# Swapping side chains on a minibinder for replication factor A protein 3

The target is replication factor A protein 3 from Hermanssonia centrifuga.

Target sequence: MSSEYVSPRVNSARLPDFVGRSVRLVGKVIRVDDNSNEMIVQASDSGEVKVKLLNDSSDVTSSYVEIIGTVLDVDTMKMMACIDMGEDLGQNTLIFF

Starting binder: HLSERERKRRLYELAIAVAREVIRRLRAGEPVTKADFMQIIREVAREAGLGHLIPELLAKAEEYLGSGEGVIDPAVAEYAARLMVRVYRREAQ

This is the structural model for those sequences.
């Protein structure tokens, strides 16, 4: 049974409209910085989003992910969940997000 | 009174039981609030006779679920439950 409480899916350009709210963002993992516990995800509109990770979260090993979390600023979000989307999401699939 | 090794093993077992119940509810289409998650922790630990471990489990869940209240995105609730299992598995080894 689907819940109306599922976070809305957005691209990087819409993040400023959602500051303080929970969103879903699909993208390609560009970089993981273990020292700062952050990663950079490139959304379908090519914008880069800084994602602050949970302290105990597992290593991100997939090329494509869906991040669910709270928008902290126009280009930054706090991760609350990370769903692996696979190593090759495909150009045709990514454009739908 | 539990040794540190036994305490870590018990925490891992409790995390598994919590995750099973959280995931069961989510798969049945039932919403899980932060309060529901915390109550599952209390019930699972009390049923096992491990009520003294409740504060530690609640603190870990709070860290992963954040300070908000109300219904949690199902994917966030499942992720938090599974992360607790992974963390306590690592600590029990």
């Amino acid at each position: 049974m689907s819940s109306e409480y599922v976070s809305p899916r957005v691209n990087s350009a819409r993040l400023p409209d959602f500051v303080g709210r929970s969103v879903r963002l699909v993208g390609k993992v560009i970089r993981v910085d273990d020292n700062s516990n952050e990663m950079i995800v490139q959304a379908s509109d090519s914008g880069e989003v800084k994602v602050k990770l949970l302290n105990d979260s597992s290593d991100v090993t997939s090329s494509y992910v869906e991040i669910i979390g709270t928008v902290l600023d126009v280009d930054t979000m706090k991760m609350m969940a990370c769903i692996d989307m696979g190593e090759d999401l495909g150009q045709n699939t990514l454009i739908f997000f | 009174h539990l040794s540190e090794r036994e305490r870590k093993r018990r925490l891992y077992e409790l995390a598994i039981a919590v995750a099973r119940e959280v995931i069961r509810r989510l798969r049945a289409g039932e919403p899980v609030t932060k309060a529901d998650f915390m109550q599952i922790i209390r019930e699972v630990a009390r049923e096992a006779g491990l009520g003294h471990l409740i504060p530690e489990l609640l603190a870990k869940a709070e860290e992963y679920l954040g300070s908000g209240e109300g219904v949690i995105d199902p994917a966030v609730a499942e992720y938090a439950a599974r992360l607790m299992v992974r963390v306590y598995r690592r600590e029990a080894q």

Every structure and outcome here is computed, and none comes from measurement.

## The binder's loops and fourth helix

Q: How does predicted affinity change with G29A?

A: It holds about steady. The binder's Gly29, in a loop, only grazes the target's Met1, and alanine finds no lasting contact. This position seems peripheral, and the starting binder remains the parent sequence.

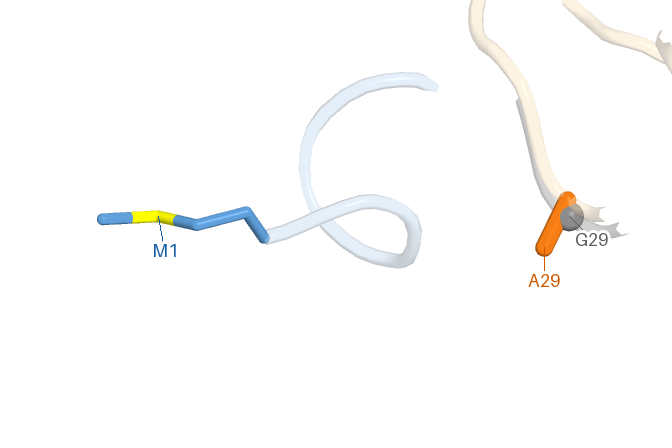
G29A near the target's Met1, with the old side chain gray, the new one orange and target residues blue. Here and below, any dashes link polar atoms that lie close in one sampled model; the text goes by what most predictions agree on, which may be fewer bonds.

Q: Does D73P raise predicted binding?

A: No, it lowers it sharply. The binder's loop residue Asp73 forms a salt bridge with the target's Arg24 and hydrogen bonds to Ser7, including its backbone. Proline has no carboxylate for these bonds and merely brushes the target's Tyr5, Ser7, Ser22 and Ile68. The swap is dropped.

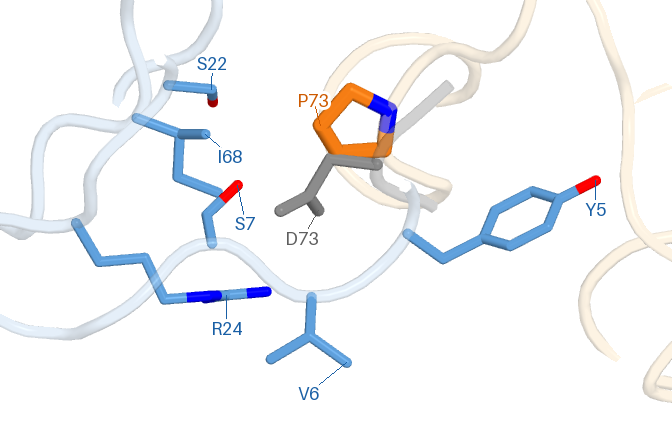
D73P among the target's Tyr5, Ser7, Arg24 and Ile68.

Q: Is D73L a good or bad idea for binding?

A: Bad, with a large predicted drop. The binder can no longer be placed reliably on the target. Leucine resembles aspartate in shape but lacks its charge and oxygens, suggesting that the bonds to the target's Ser7 and Arg24 are what matter. Asp73 stays.

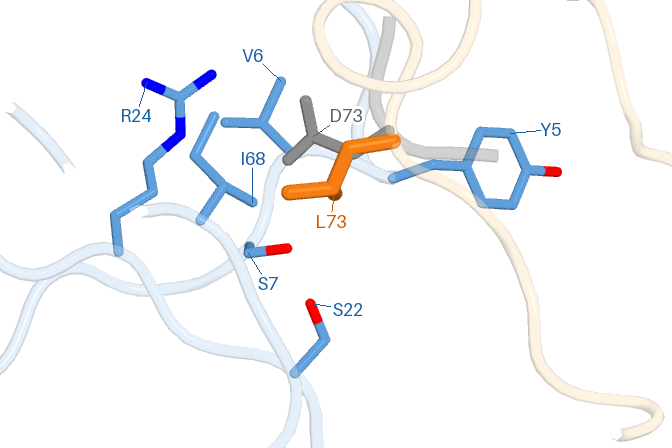
D73L laid onto the parent's pose, beside the target's Ser7 and Arg24.

Q: After L83Q, how well is the binder expected to bind?

A: Less well than before. Leu83, on the binder's helix 4, rests against the target's Ser57, whereas glutamine only skims Ser58. A flexible, polar side chain apparently fits here less snugly, so leucine is kept.

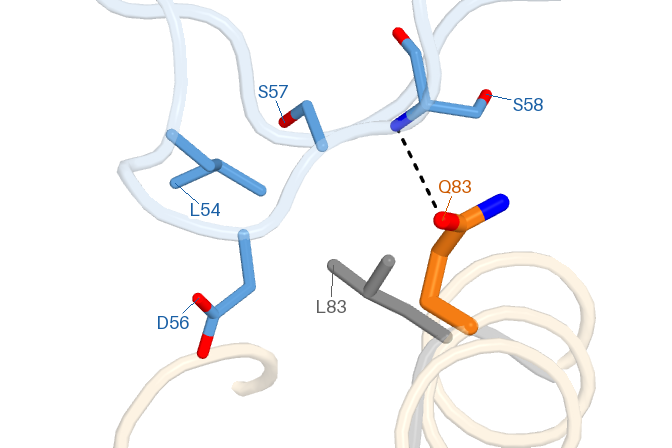
L83Q beside the target's Leu54, Ser57 and Ser58.

Q: What is the predicted effect of D73E?

A: Positive. Glutamate keeps the bonds to the target's Ser7 and Arg24 and also nestles against Tyr5, Val6, Ser7 and Ile68. Its extra methylene probably adds close contact while preserving the useful charge. This candidate becomes the parent sequence.

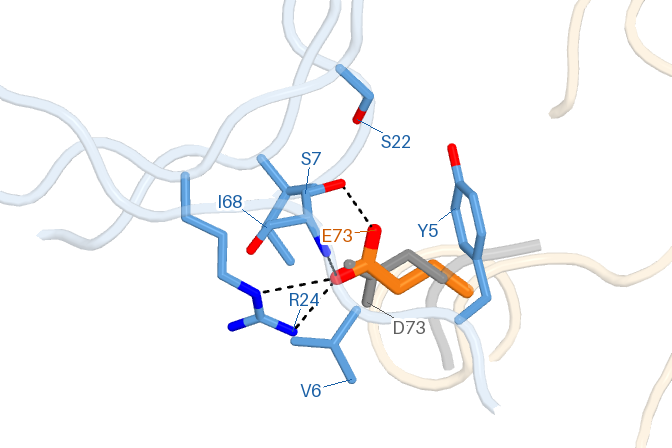
D73E among the target's Tyr5, Val6, Ser7, Arg24 and Ile68.

## Helices 3 and 4

Q: What happens to predicted affinity with Y64I?

A: It falls. Tyr64, on the binder's helix 3, lies against the target's Leu54 and hydrogen bonds to Asp56. Isoleucine is shorter and has no hydroxyl, so it loses the bond and hardly reaches Leu54. Either loss could explain the result, and tyrosine stays.

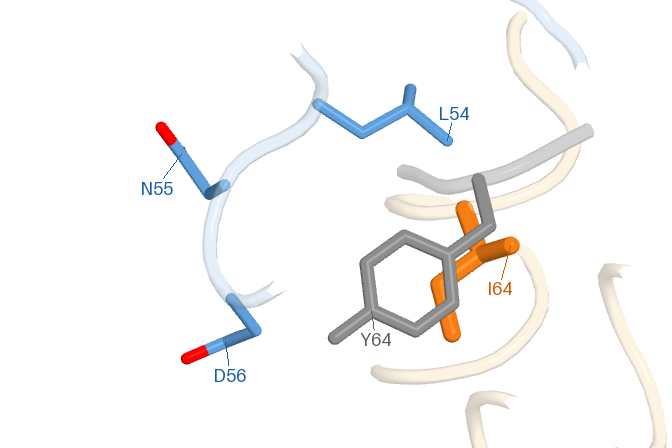
Y64I next to the target's Leu54, Asn55 and Asp56.

Q: Does A75M improve predicted binding?

A: No, it weakens it greatly. Ala75, on the binder's helix 4, lightly touches the target's Arg24, Ile68, Ala81 and Ile83. Methionine presses against the target's Ile68, Ile83 and Phe97, but the binder's Glu73 loses its close fit with Ser7. The added bulk may disturb that neighboring anchor, and the swap is discarded.

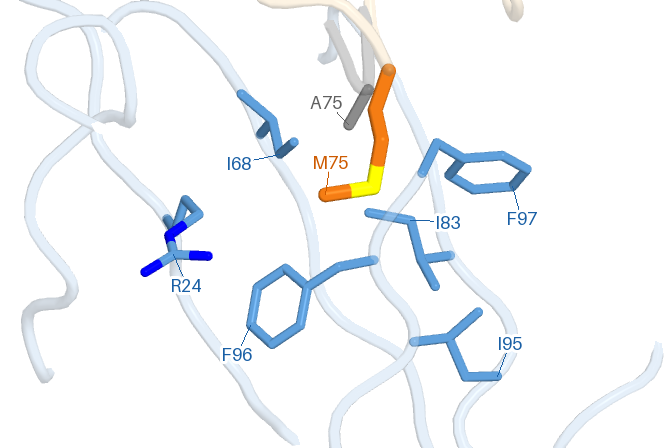
A75M near the target's Arg24, Ile68, Ile83 and Phe97.

Q: Good idea or bad idea: E63D?

A: Good, as predicted affinity rises. Glu63, on the binder's helix 3, touches and hydrogen bonds to the target's Asn55, but its negative charge sits close to that of Asp56. The shorter aspartate keeps the hydrogen bond without that close approach, probably easing repulsion. Asp63 joins Glu73 in the parent sequence.

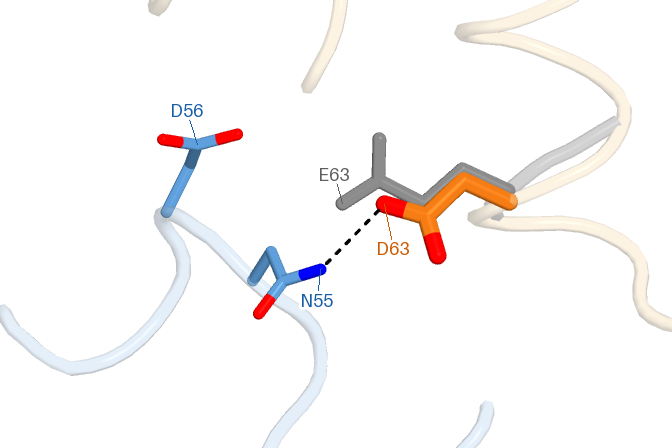
E63D beside the target's Asn55 and Asp56.

Q: How well should the binder bind after L83V?

A: Probably far less well. In this parent, the binder's Leu83 meets the target's Leu54 and Ser57, while valine reaches only Ser57. The binder's Arg86 and Arg90 gain contacts along that target loop, but Lys60, Asp63 and Tyr64 lose their bonds to it. The shorter side chain may let the loop settle differently, away from helix 3. Leucine is retained.

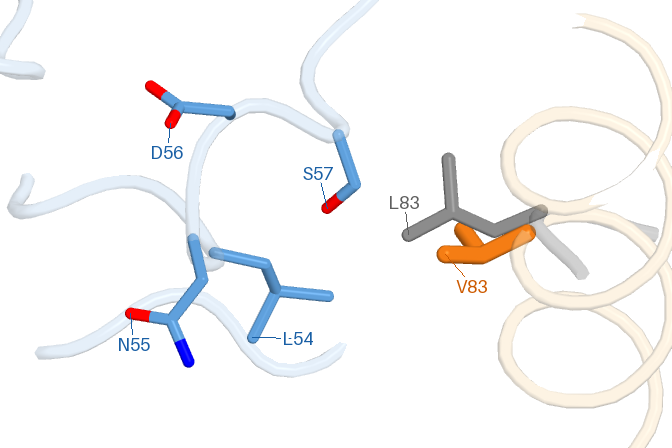
L83V against the target's loop from Leu54 to Ser57.

## The target's Ser7 site, Leu54 loop and nearby strand

Q: What is the predicted effect of E73Y?

A: Negative, and strongly so. No dependable bound arrangement emerges. Tyrosine can hydrogen bond, but it is bulky and neutral, so it cannot replace the salt bridge from the binder's Glu73 to the target's Arg24. With proline and leucine, it points to a need for an acid here. Glu73 remains.

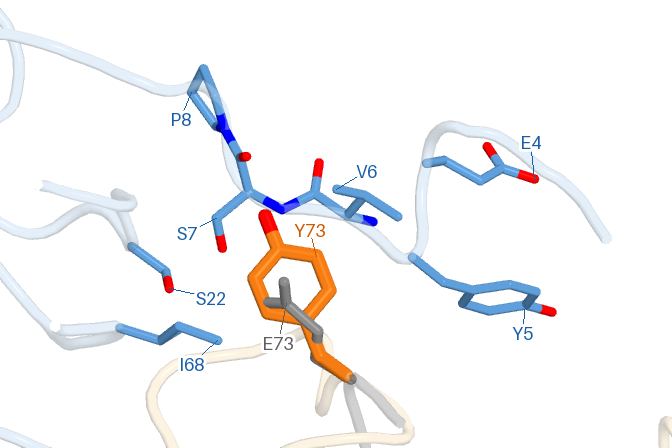
E73Y laid onto the parent's pose, near the target's Tyr5, Ser7 and Ile68.

Q: How does predicted affinity respond to E73D?

A: It falls. Aspartate still bonds to the target's Ser7 and Arg24 but gives up the close fit along Tyr5, Val6, Ser7 and Ile68. Elsewhere, the binder's Tyr64 gains contact with the target's Asp56, while the binder's Asp63 and Leu83 let go of Asn55 and Leu54. The reversal supports the value of glutamate's length, and the parent sequence stands.

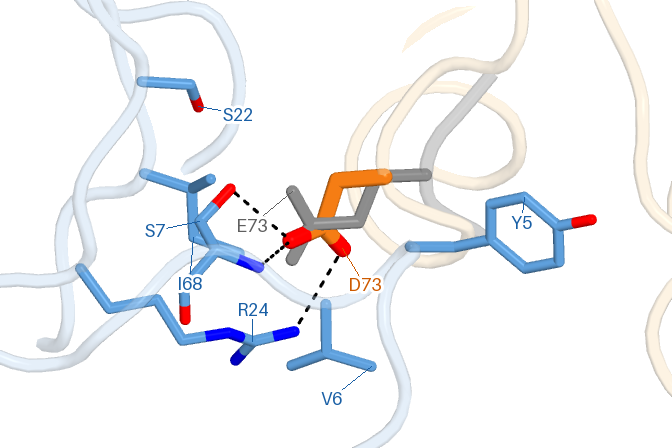
E73D among the target's Tyr5, Ser7, Arg24 and Ile68.

Q: Is L83N predicted to raise binding?

A: No, it lowers it steeply. Asparagine is near leucine in size but polar, and it trades firm contact with the target's Leu54 and Ser57 for glancing touches along that loop. The binder's Asp63 and Tyr64 also lose their hydrogen bonds, suggesting that Leu83 helps hold the loop in place. The swap is set aside.

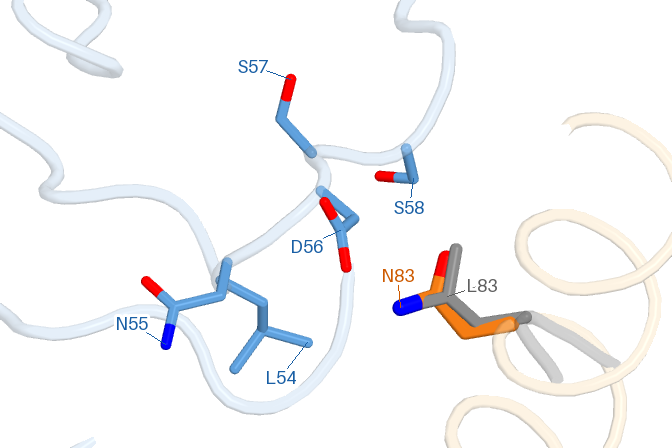
L83N alongside the target's Leu54, Asp56, Ser57 and Ser58.

Q: Is L2E+Y79H a good or bad idea?

A: Bad, as predicted binding drops a long way. The binder's position 2 has no lasting target contact either way. Its Tyr79, on helix 4, covers the target's Leu54, Met79, Ala81 and Cys82. Histidine adds hydrogen bonds to the backbone of Met80 and Cys82 but loses Leu54 and Met79. Reduced hydrophobic cover is a plausible cause, though the swaps are not tested separately. Neither is kept.

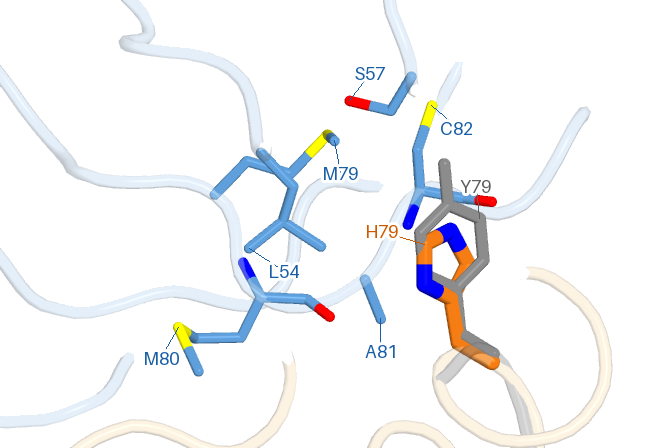
Y79H by the target's Leu54, Met79, Met80, Ala81 and Cys82.

## Around the target's Asp56 and Asp59

Q: After P74M+R86P, how well is the binder expected to bind?

A: Much less well, and its position on the target becomes uncertain. In the parent, the binder's Pro74 just brushes the target's Tyr5, and its Arg86 forms a salt bridge with the target's Asp59. Proline at 86 removes that charge and could kink helix 4, while losing Pro74 may loosen the start of the same helix. The blame cannot be divided, and both swaps are dropped.

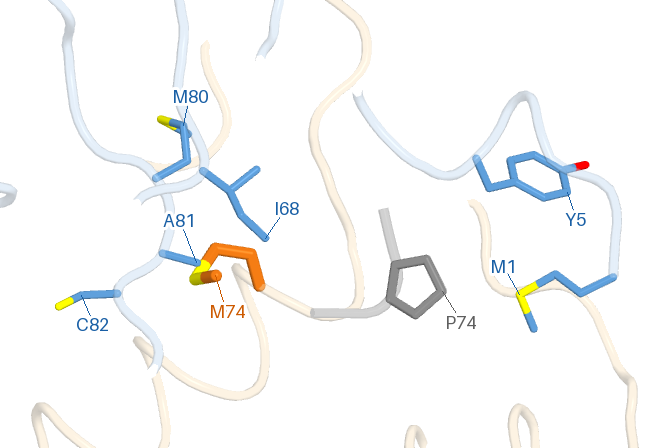
P74M laid onto the parent's pose, near the target's Met1, Tyr5 and Ile68.

Q: What does K60Y do to predicted binding?

A: Negative, by a wide margin. Lys60, on the binder's helix 3, makes a salt bridge with the target's Asp56, whereas tyrosine finds no stable partner. The binder's Asp63 and Tyr64 lose their hydrogen bonds too, and its Leu83 parts from the target's Leu54. The charge pair seems to steady this whole region, so lysine stays.

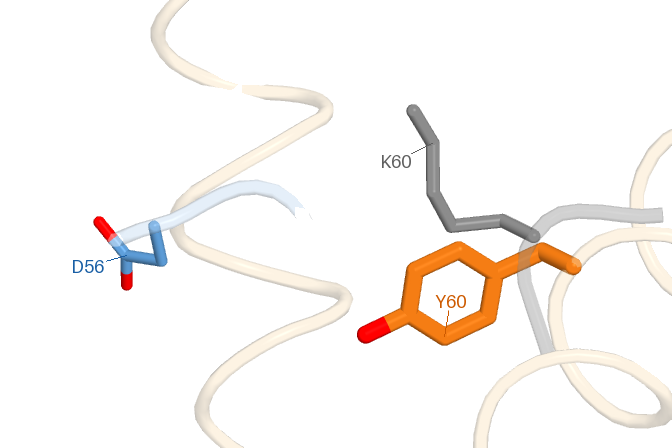
K60Y near the target's Asp56.

Q: What change in predicted affinity follows S67P+V87A?

A: It rises. The binder's loop position 67 stays clear of the target, while position 87, on helix 4, still touches the target's Asp56 as alanine. The binder's Tyr64 and Leu83 now meet Asp56 too, and its Arg90 hydrogen bonds to that residue's backbone. Alanine may allow a closer approach, and proline may stiffen the binder's loop, but neither can be credited alone. Both enter the parent sequence.

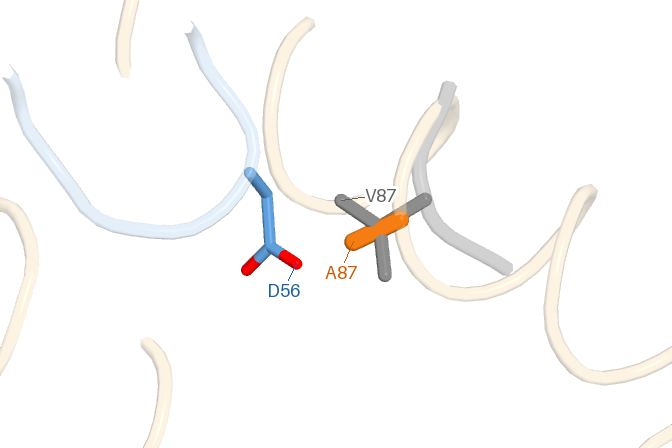
V87A beside the target's Asp56.

Q: Does L83F+R90K strengthen predicted binding?

A: No, it weakens it considerably. Phenylalanine keeps leucine's contacts with the target's Leu54, Asp56 and Ser57 and adds Asn55. Lysine, though still positive, loses the bonds that the binder's Arg90 makes from helix 4 to the target's Asp56 backbone and Asp59. The binder's Tyr64 also loses its close fit with Asp56. Crowding by the ring or lysine's shorter reach could be responsible, and neither swap is kept.

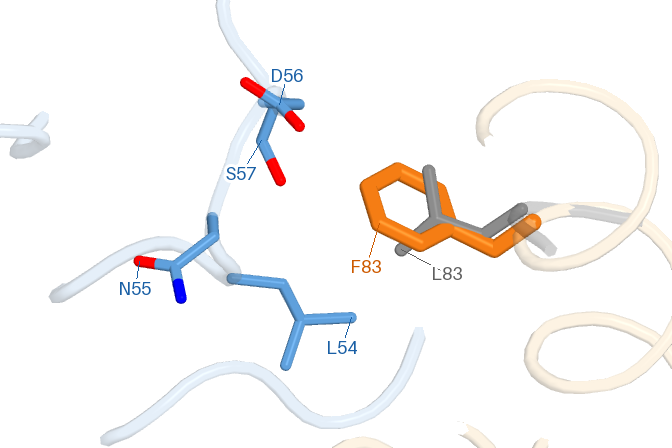
L83F against the target's Leu54, Asn55, Asp56 and Ser57.

Q: Good or bad idea for binding: L11V+Y64F?

A: Bad, with a large predicted loss and no trustworthy placement on the target. Phenylalanine lacks the hydroxyl through which the binder's Tyr64 bonds to the target's Asp56. Leu11, on the binder's helix 1, makes no regular target contact, but shrinking it might unsettle the fold. The result agrees with Y64I without isolating the hydroxyl's role, and the parent sequence is unchanged.

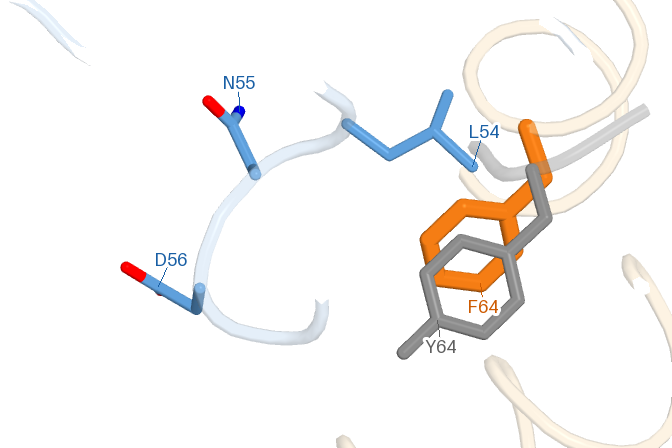
Y64F next to the target's Leu54, Asn55 and Asp56.

Q: How well should the current parent bind after L83Q?

A: Probably much less well, a bigger drop than this swap caused earlier. The binder's Leu83 now meets the target's Leu54, Asp56 and Ser57, while glutamine only grazes Ser57. The binder's Tyr64 loses its close fit with Asp56, and its Arg90 loses its bonds to Asp56 and Asp59. More of the interface seems to depend on leucine in this parent, and it stays.

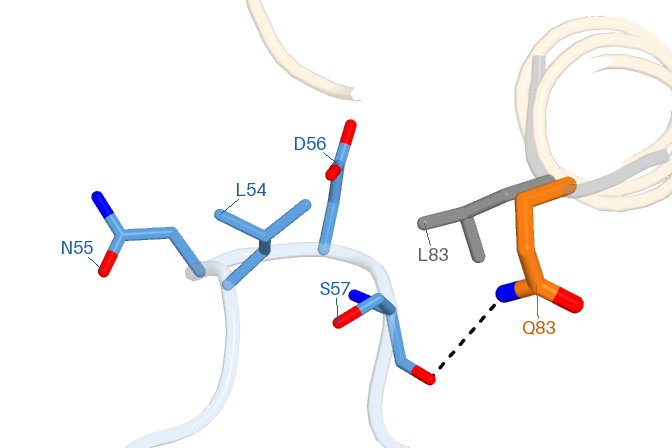
L83Q beside the target's Leu54, Asp56 and Ser57.

## The interface as a whole

The best design carries E63D+S67P+D73E+V87A. It is predicted to bind far better than the starting binder, with a confidently modelled interface.

Final binder: HLSERERKRRLYELAIAVAREVIRRLRAGEPVTKADFMQIIREVAREAGLGHLIPELLAKAEDYLGPGEGVIEPAVAEYAARLMVRAYRREAQ

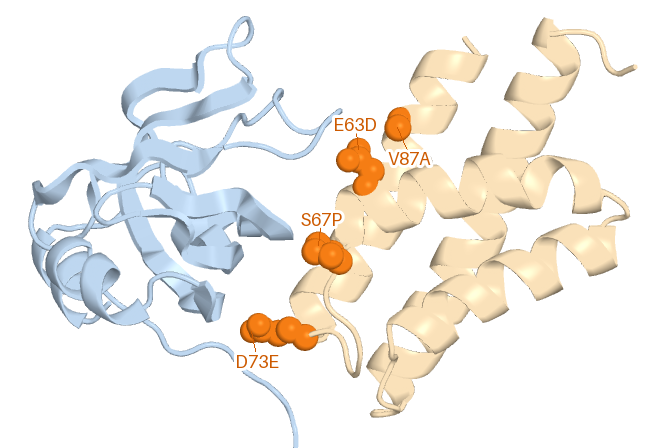
The final complex, with the target pale blue, the binder pale orange and the changed side chains as orange spheres.

At the target's Ser7 and Arg24, the predictions favor an acid at binder position 73, with glutamate fitting better than aspartate. Beside it, they prefer small Ala75 to methionine. The binder's Val76, never varied, covers the target's Ile68 and Met80, and its Tyr79 spans the target's Leu54, Met79, Ala81 and Cys82.

Along the target's loop from Leu54 to Asp59, the predictions favor lysine at binder position 60 for the salt bridge, a short aspartate at 63, hydrogen-bonding tyrosine at 64 and hydrophobic leucine at 83. Evidence for Pro67, Tyr79, Arg86, Ala87 and Arg90 in the binder comes only from paired swaps and is less certain.

The predictions argue against a neutral residue at 73, added bulk at 75, a shorter or polar side chain at 83, and a negative charge reaching close to the target's Asp56. New contacts tend not to pay when they displace the bonds to the target's Asn55 and Asp56 or loosen the fit at Ser7.